# Side-chain replacements in a minibinder against a plant peptidylprolyl isomerase

The site on this peptidylprolyl isomerase from Pentapetalae poses a mixed chemical problem: exposed hydrophobic side chains lie among arginines and beside an acidic C-terminal tail. A binder must cover the nonpolar surface while accommodating charges of both signs.

Target sequence: MKVPMVTTESGLQYKDIKVGRGPSPPVGFQVAANYVAMVPSGQIFDSSLEKGRPYIFRVGADQVVKGLDEGILSMKVGGLRRLYVPGSLAFPKGLTSAPGRPRVAPNSPVVFDVSLEFIPGLESDDE

Starting binder, a helical design of 72 residues: QLSASEILSLFLNFLYSKKDKNPKAFRRLKRLFNRYFRKARKNGKDFEDYAREFYQDFLRLKEEIEREERER

Modelled complex:
Amino acid sequence: MKVPMVTTESGLQYKDIKVGRGPSPPVGFQVAANYVAMVPSGQIFDSSLEKGRPYIFRVGADQVVKGLDEGILSMKVGGLRRLYVPGSLAFPKGLTSAPGRPRVAPNSPVVFDVSLEFIPGLESDDE
Amino acid sequence: QLSASEILSLFLNFLYSKKDKNPKAFRRLKRLFNRYFRKARKNGKDFEDYAREFYQDFLRLKEEIEREERER
């Protein structure tokens, strides 16, 4: 089944592999998200999955690359989205990755698979 | 003394250790976590301002969960 590509005004592109059924994160809220971050060759340079727990960050606070800050706002909890992030919205100065991981060259595009797991404080107590 | 970041890491590690093996504990822990974020927002504060209070409630809940697991 072919999933449509969305391109935003910033040049961020994404595909919704799975559309969630929960709420979308308000700007300024912290979210719990899993991710796999890849260079264009497909090699992983960072991943929350290897830690066994999601990463917590505040949306719209420059705690993650600009492309992820933008790309998560329209996701819903339970969703899985592949983000095709242009270099200007990723690591314009590059990234020295952890030992054994590929370097991210300056202005290199990257790909994020992002799973929005929950939004602390926004879900009901019975969830 | 633990920083808010260290408290969060310890909690998330424990929370996700329960996700598959003790789903009831996972929901209870997540509920506690959610309560503290709502408390912080209602008071115009950040979670970090409540991290120590949260940690004490987390330790109590952790003890309850571990006791229940031993009794099964």

Nothing here is measured in the laboratory; all structures and outcomes come from computational prediction.

Initially, binder helix 1 lies against target Arg53, Pro54 and Ile56. Helix 2 runs across target Phe118, Pro120 and Gln30 and meets the tail. Each trial is made from, and compared with, the parent sequence, meaning the best design so far. Replacements always refer to the binder, and target residues are marked as such.

## Trial 1: L12D

L12D is predicted to be severely damaging. Leu12, in helix 1, packs against target Arg53 and Ile56, whereas the aspartate variant cannot be placed reliably on the target. Burying a carboxylate beside isoleucine probably costs more than the nearby arginine can repay.

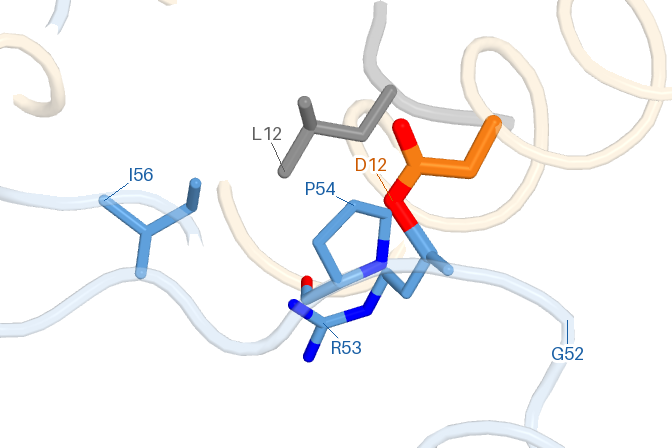
L12D with target Gly52, Arg53, Pro54 and Ile56; close-ups show old side chains in gray, new ones in orange and target residues in blue. Only one of the repeated predictions is pictured each time, with dashes for its possible hydrogen bonds; some don't hold up in repeat predictions, and the text doesn't count them.

## Trial 2: L12A/R41Y

With L12A/R41Y, the modelled interface deteriorates sharply, and no dependable binding arrangement emerges. Alanine removes most of the side chain that covers target Ile56. Tyrosine displaces Arg41 of helix 2, which rests on target Phe29 and hydrogen-bonds to the backbone of target Pro120. Either replacement could be responsible.

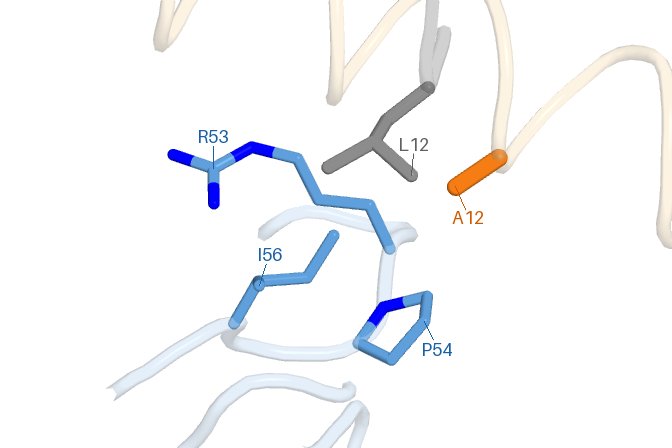
L12A beside target Arg53, Pro54 and Ile56.

## Trial 3: N13K

N13K is predicted to be advantageous and enters the parent sequence. Asn13 hydrogen-bonds to target Arg53, while lysine only packs against it. Further along helix 1, Leu15 gains contact with target Phe118, and target Glu117 acquires a hydrogen bond from Tyr16 and a salt bridge from Lys19. The benefit may therefore come from a better-seated helix.

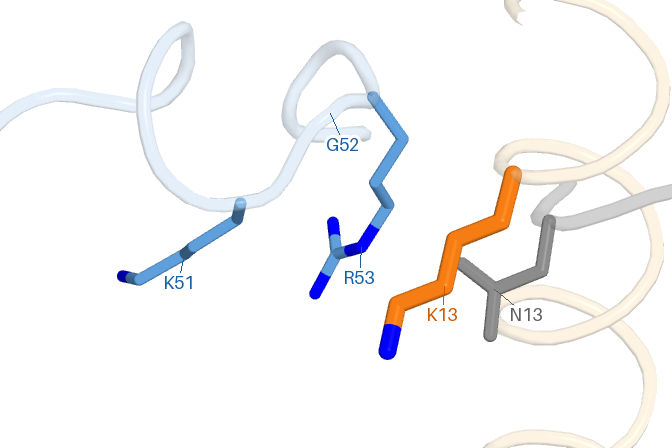
N13K near target Lys51, Gly52 and Arg53.

## Trial 4: Y16W/K30R/F33W

Y16W/K30R/F33W is computed to be unfavorable. Trp16 still touches target Pro54 and Glu117, but loses the tyrosine's hydrogen bond to the latter and its packing on target Phe118. In helix 2, Arg30 preserves the lysine's contact with target Phe118, and Trp33 extends the phenylalanine's reach to target Ala32. Some contacts of Leu15, Lys19 and Arg41 disappear, suggesting that the added bulk disturbs the fit.

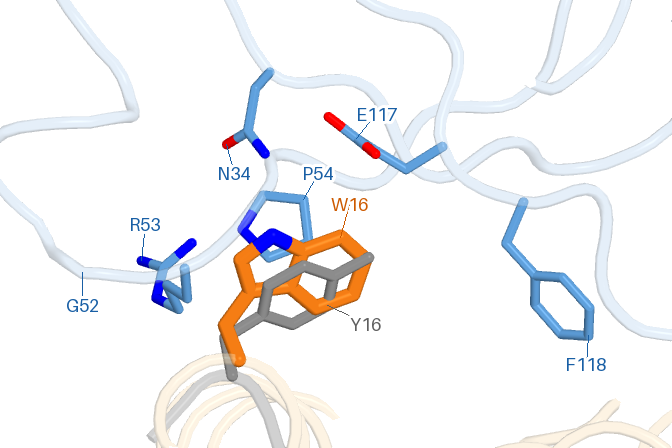
Y16W with target Pro54, Glu117 and Phe118.

## Trial 5: Y16F/R31Y/F37Y

Y16F/R31Y/F37Y is predicted to impair binding. Phe16 retains the ring's packing but lacks the hydroxyl that bonds to target Glu117. Position 31 shifts from target Glu127 to Asp125, Tyr37 adds a hydrogen bond to target Gln30, and Arg41 loses its bond to the target Pro120 backbone. The missing hydroxyl is a plausible cause, although it is not tested alone.

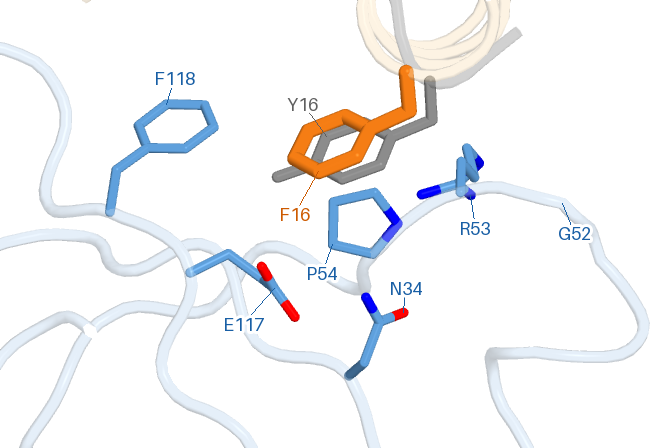
Y16F with target Pro54, Glu117 and Phe118.

## Trial 6: S9N

The modelled interface improves with S9N, which is carried forward. Ser9, in helix 1, only grazes target Arg53; asparagine both packs against it and hydrogen-bonds to it, while Lys13 loses contact. The amide appears to offer a suitably placed acceptor for the guanidinium group.

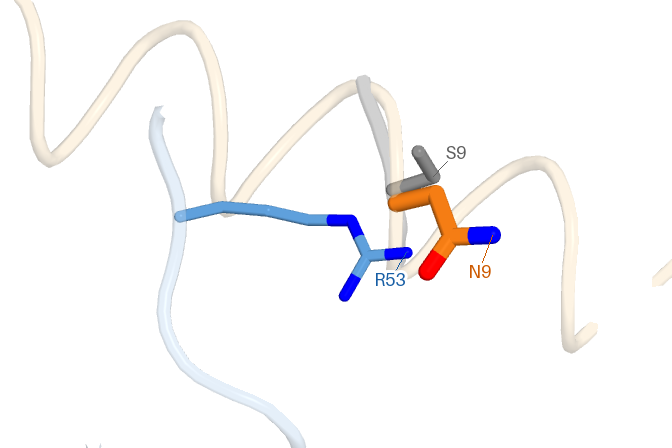
S9N beside target Arg53.

## Trial 7: N9A/Y16F/R41E

N9A/Y16F/R41E is computed to be strongly unfavorable, leaving the binder's position uncertain. The replacements remove the groups that bond to target Arg53, Glu117 and the Pro120–Gly121 backbone. Glu41 also brings negative charge toward an acidic region. Their individual costs cannot be separated.

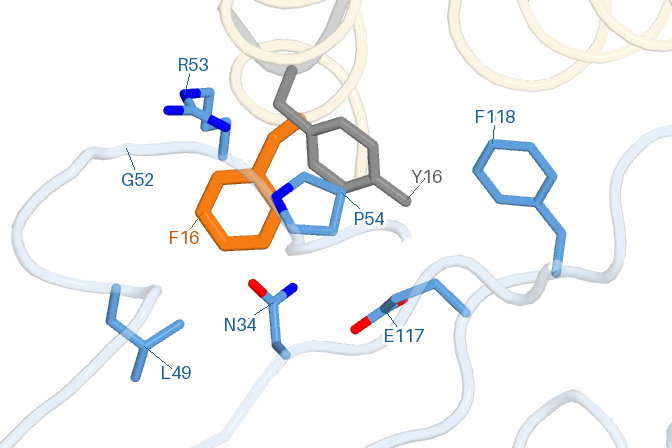
Y16F with target Pro54, Glu117 and Phe118.

## Trial 8: N9Y

N9Y is predicted to be damaging. Tyrosine packs on target Arg53 without reproducing the asparagine's hydrogen bond. Lys13 regains contact with that arginine and bonds to the target Lys51 backbone, but apparently does not compensate. Polar geometry seems to matter more than contact area at position 9.

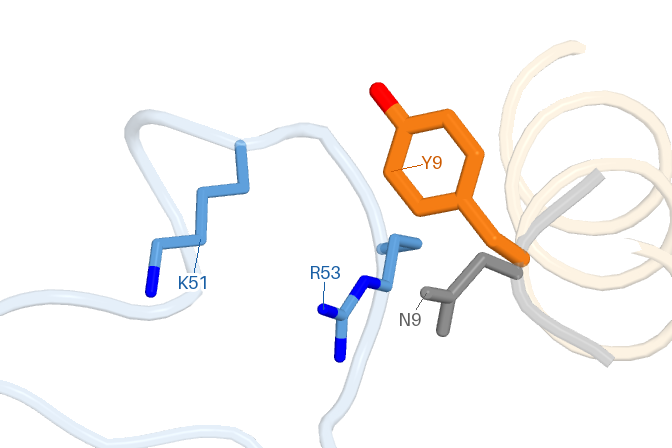
N9Y near target Lys51 and Arg53.

## Trial 9: F37N

F37N is predicted to impair binding greatly. Phe37, in helix 2, spans target Gln30 and Pro120, while asparagine reaches only the proline. Arg27 also loses contact with target Glu127. Aromatic rings pack well against proline, and a small polar amide probably leaves this patch poorly covered.

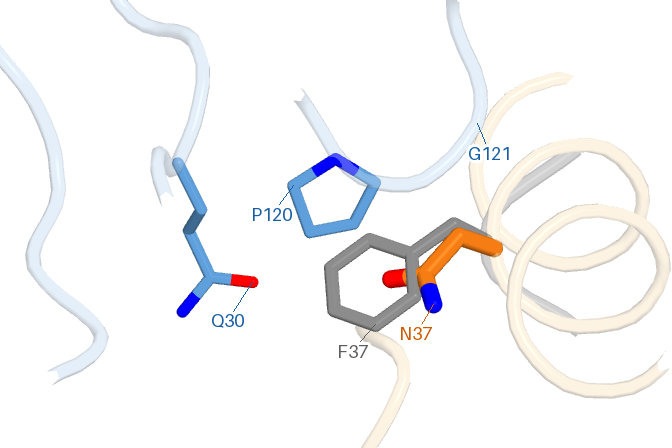
F37N with target Gln30, Pro120 and Gly121.

## Trial 10: E48D

E48D is predicted to be tolerated, with no appreciable change, so the parent sequence stays. Glu48, in helix 3, scarcely reaches target Gln30, and the shorter aspartate has no lasting contact. Arg31 takes over from Arg27 against target Glu127, apparently an even exchange.

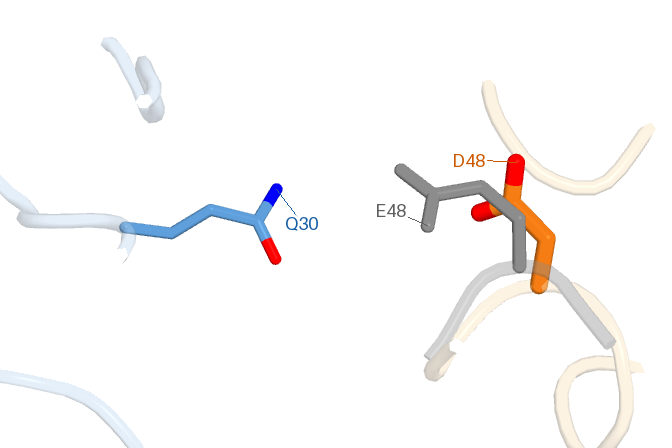
E48D near target Gln30.

## Trial 11: F33Y/N34T

F33Y/N34T is computed to be highly unfavorable, with no trustworthy placement of the binder. Phe33 occupies a nonpolar patch of target Ile56, Phe118 and Pro120, where a hydroxyl may be hard to accommodate. Asn34 bonds to the target Gly121 backbone, which the shorter, branched threonine may not reach. Both explanations remain open.

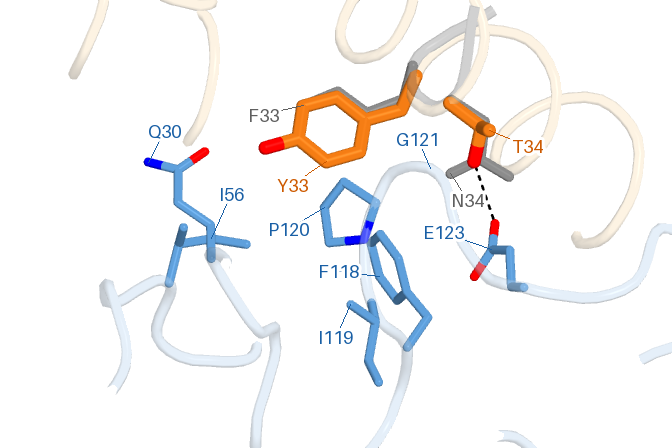
F33Y/N34T with target Ile56, Phe118, Pro120 and Gly121.

## Trial 12: K30F/R31W/E48A

The modelled interface deteriorates greatly with K30F/R31W/E48A, and the binder docks differently. In the parent sequence, Lys30 packs on target Phe118 and pairs with target Glu123, while Arg31 touches target Asp125. Phe30 instead meets target Leu49, Leu80 and Ser115, Trp31 meets target Lys18, and the peripheral Ala48 has no stable partner. Exchanging cations for aromatics plausibly weakens the match to the tail and encourages packing elsewhere.

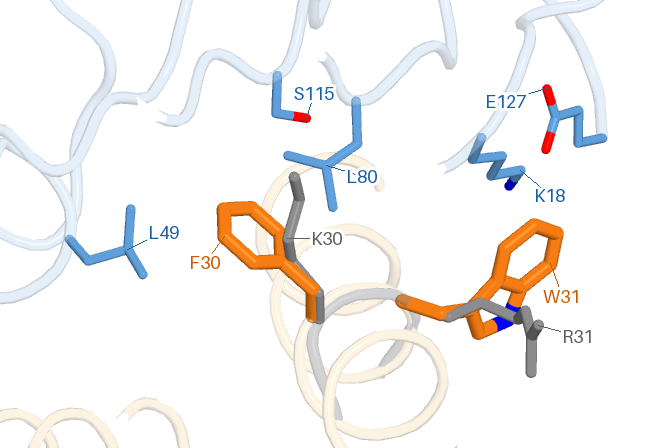
K30F/R31W with target Lys18, Leu49, Leu80 and Ser115, the old binder superimposed on the new pose.

## Trial 13: L10I/F37Y/R60K

L10I/F37Y/R60K is predicted to improve binding and becomes the parent sequence. Tyr37 keeps the ring's packing on target Gln30 and Pro120 and adds a hydrogen bond to the glutamine. Positions 10 and 60, in helices 1 and 3, make no persistent target contact before or after. The hydroxyl is the most visible explanation, but F37Y is not isolated here and also appears in the unfavorable trial 5.

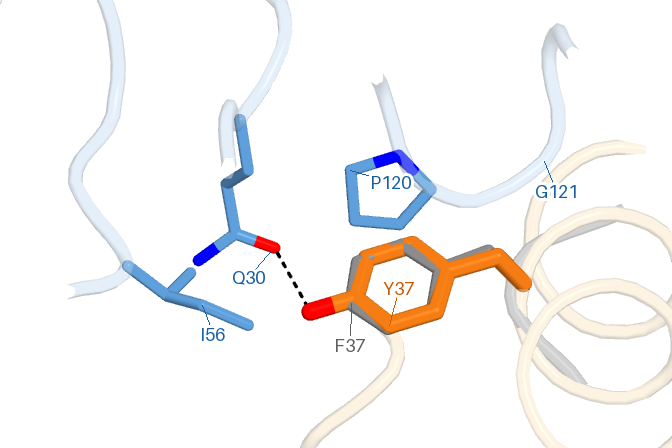
F37Y with target Gln30, Ile56, Pro120 and Gly121.

## Trial 14: F33L/E63A

F33L/E63A is computed to be favorable, and both replacements are retained. Leu33 keeps target Phe118 and Pro120 but gives up target Ile56, which Leu8 now touches. Position 63, in helix 3, stays away from the target. A smaller hydrophobic side chain at 33 may let the helices settle better, though an indirect effect of Ala63 is possible.

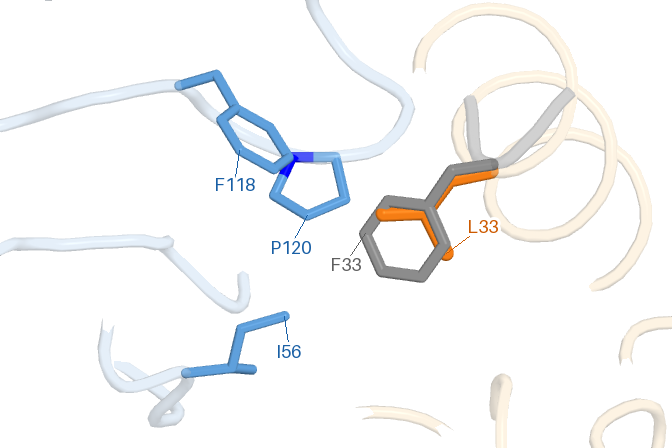
F33L with target Ile56, Phe118 and Pro120.

## Trial 15: K24R

K24R is computed to be essentially neutral and is not adopted. Neither lysine nor arginine at this helix 2 position engages the target consistently, and the charge is conserved.

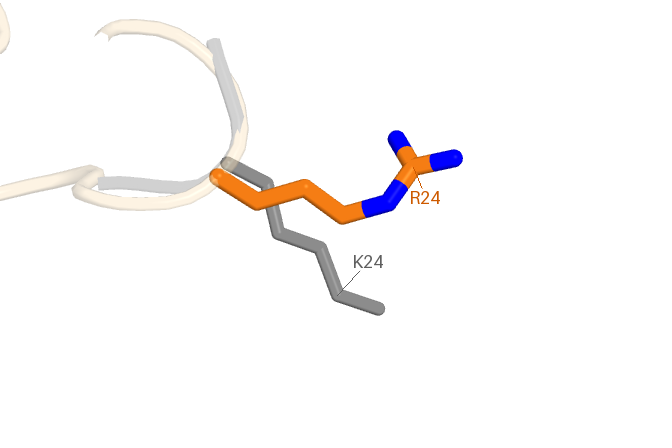
K24R, with no target residue close enough to be drawn.

## Trial 16: S5R/R31N/Y36F

S5R/R31N/Y36F is predicted to be advantageous and is carried forward. Where Ser5 has no regular partner, arginine packs on target Tyr55 and bonds to the target Ile56 backbone. Asn31 maintains contact with target Asp125 and adds a bond to the target Asp126 backbone, while Arg35 forms a salt bridge with target Asp125. Position 36 remains outside the interface. These gains seem to outweigh lost packing by Leu8 on target Ile56 and Leu33 on target Pro120, but no single replacement can be credited.

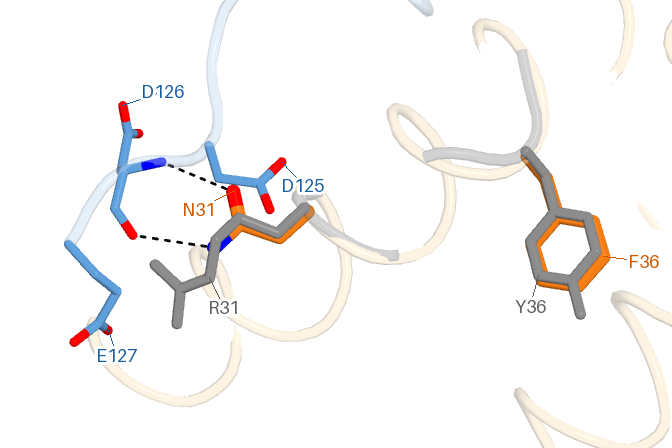
R31N/Y36F with target Asp125, Asp126 and Glu127.

## Trial 17: N9Q/K30R/R41Y

With N9Q/K30R/R41Y, the modelled interface deteriorates. Gln9 packs on target Arg53 but loses the hydrogen bond, and the contacts of Arg5 and Lys13 vanish. Arg30 keeps the lysine's partners and adds a salt bridge to target Asp126. Tyr41 stays on target Phe29, its backbone partner switching from target Gly121 to Gln30. Loosening of helix 1 may explain the result, despite restored packing by Leu8 and Leu33.

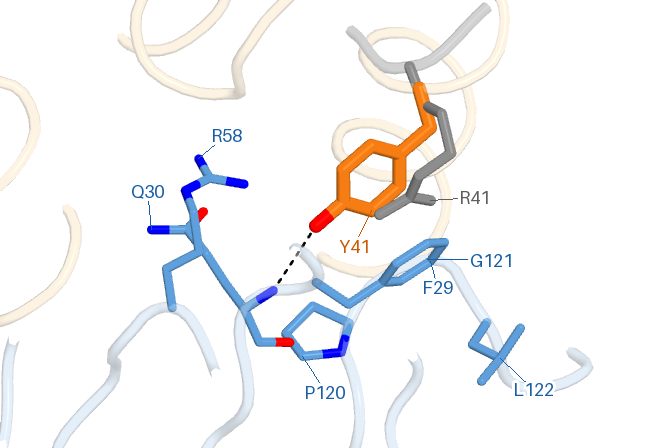
R41Y with target Phe29, Gln30, Pro120 and Gly121.

## Trial 18: D46E

D46E is predicted to be tolerated without clear benefit, leaving the parent sequence unchanged. Either acid at this loop position forms a salt bridge with target Arg58, suggesting that charge matters more than length. Arg5 loses its packing on target Tyr55 at little apparent cost.

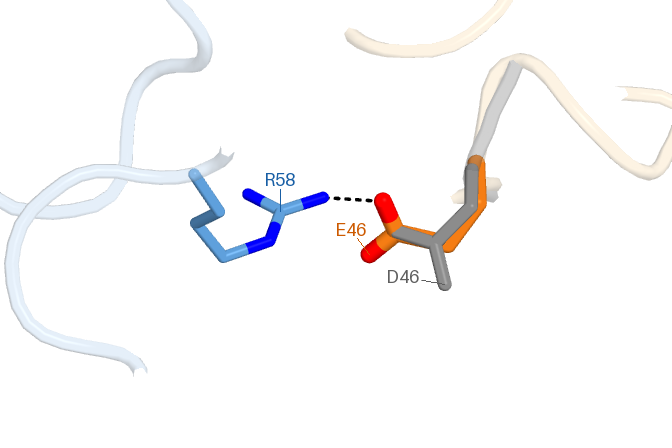
D46E beside target Arg58.

## Trial 19: L12K/R41Y/E48M

L12K/R41Y/E48M is predicted to be very damaging, and the complex has no well-defined arrangement. Lysine puts positive charge where leucine packs on target Arg53, Pro54 and Ile56. Tyr41 replaces the arginine that bonds to target Gly121, and Met48 alters a marginal contact with target Gln30. Lys12 is the likeliest cause, since the other replacements of Leu12 also unsettle the complex, whereas Tyr41 still docks in trial 17.

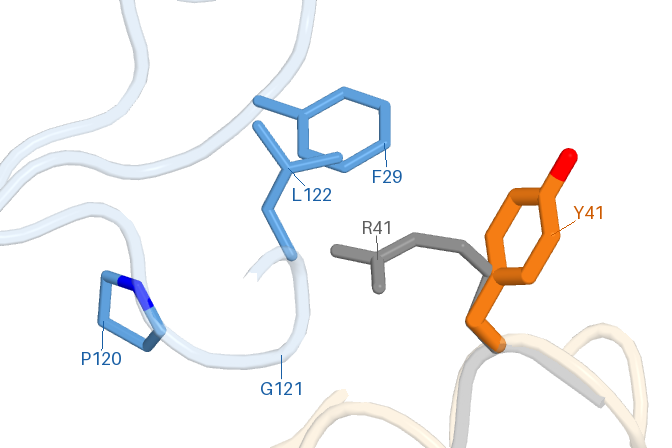
R41Y with target Phe29, Pro120 and Gly121, the variant superimposed on the earlier design's pose.

## The resulting design

The best design overall is that of trial 16, carrying S5R/S9N/L10I/N13K/R31N/F33L/Y36F/F37Y/R60K/E63A. Its interface is modelled with confidence and is predicted to be far better than the starting one.

Final binder sequence: QLSAREILNIFLKFLYSKKDKNPKAFRRLKNLLNRFYRKARKNGKDFEDYAREFYQDFLKLKAEIEREERER

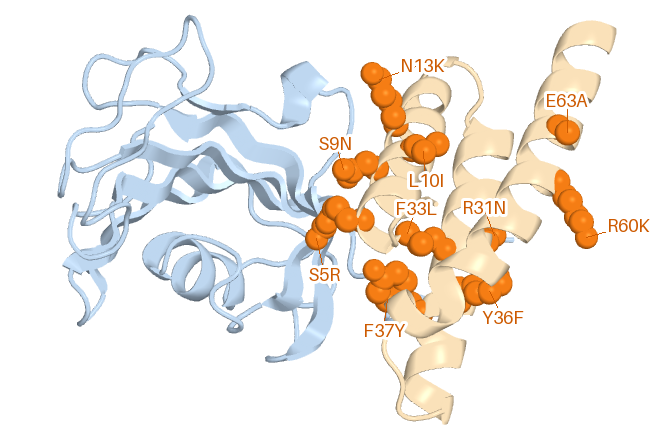
The whole final complex, with the target pale blue, the binder pale orange and side chains that differ from the start as orange spheres.

## What this target wants from a binder

The predictions favor a nonpolar center with precisely placed polar groups around it. Leucine at binder position 12 covers target Pro54 and Ile56, and an aromatic ring at 37, tyrosine in the best design, spans target Gln30 and Pro120. Asparagine at 9 bonds to target Arg53, with lysine favored at 13. These preferences have support from single replacements. Combined replacements also point to tyrosine at 16 for target Glu117 and a modest hydrophobic residue at 33 against target Phe118.

At the edges, the best model uses Lys30, Arg35 and Arg38 to pair with the acidic tail, and Arg5, Asn31, Asn34 and Arg41 to bond to the target backbone. Either acid at 46 suits target Arg58, and conservative changes at 24 and 48 matter little.

The predictions argue against charge or a much smaller side chain at 12, loss of the ring at 37, and residues at 9 that miss the hydrogen bond. With less certainty, they also disfavor larger aromatics at 33, replacing Tyr16 or Arg41, and aromatics facing the tail at 30 and 31.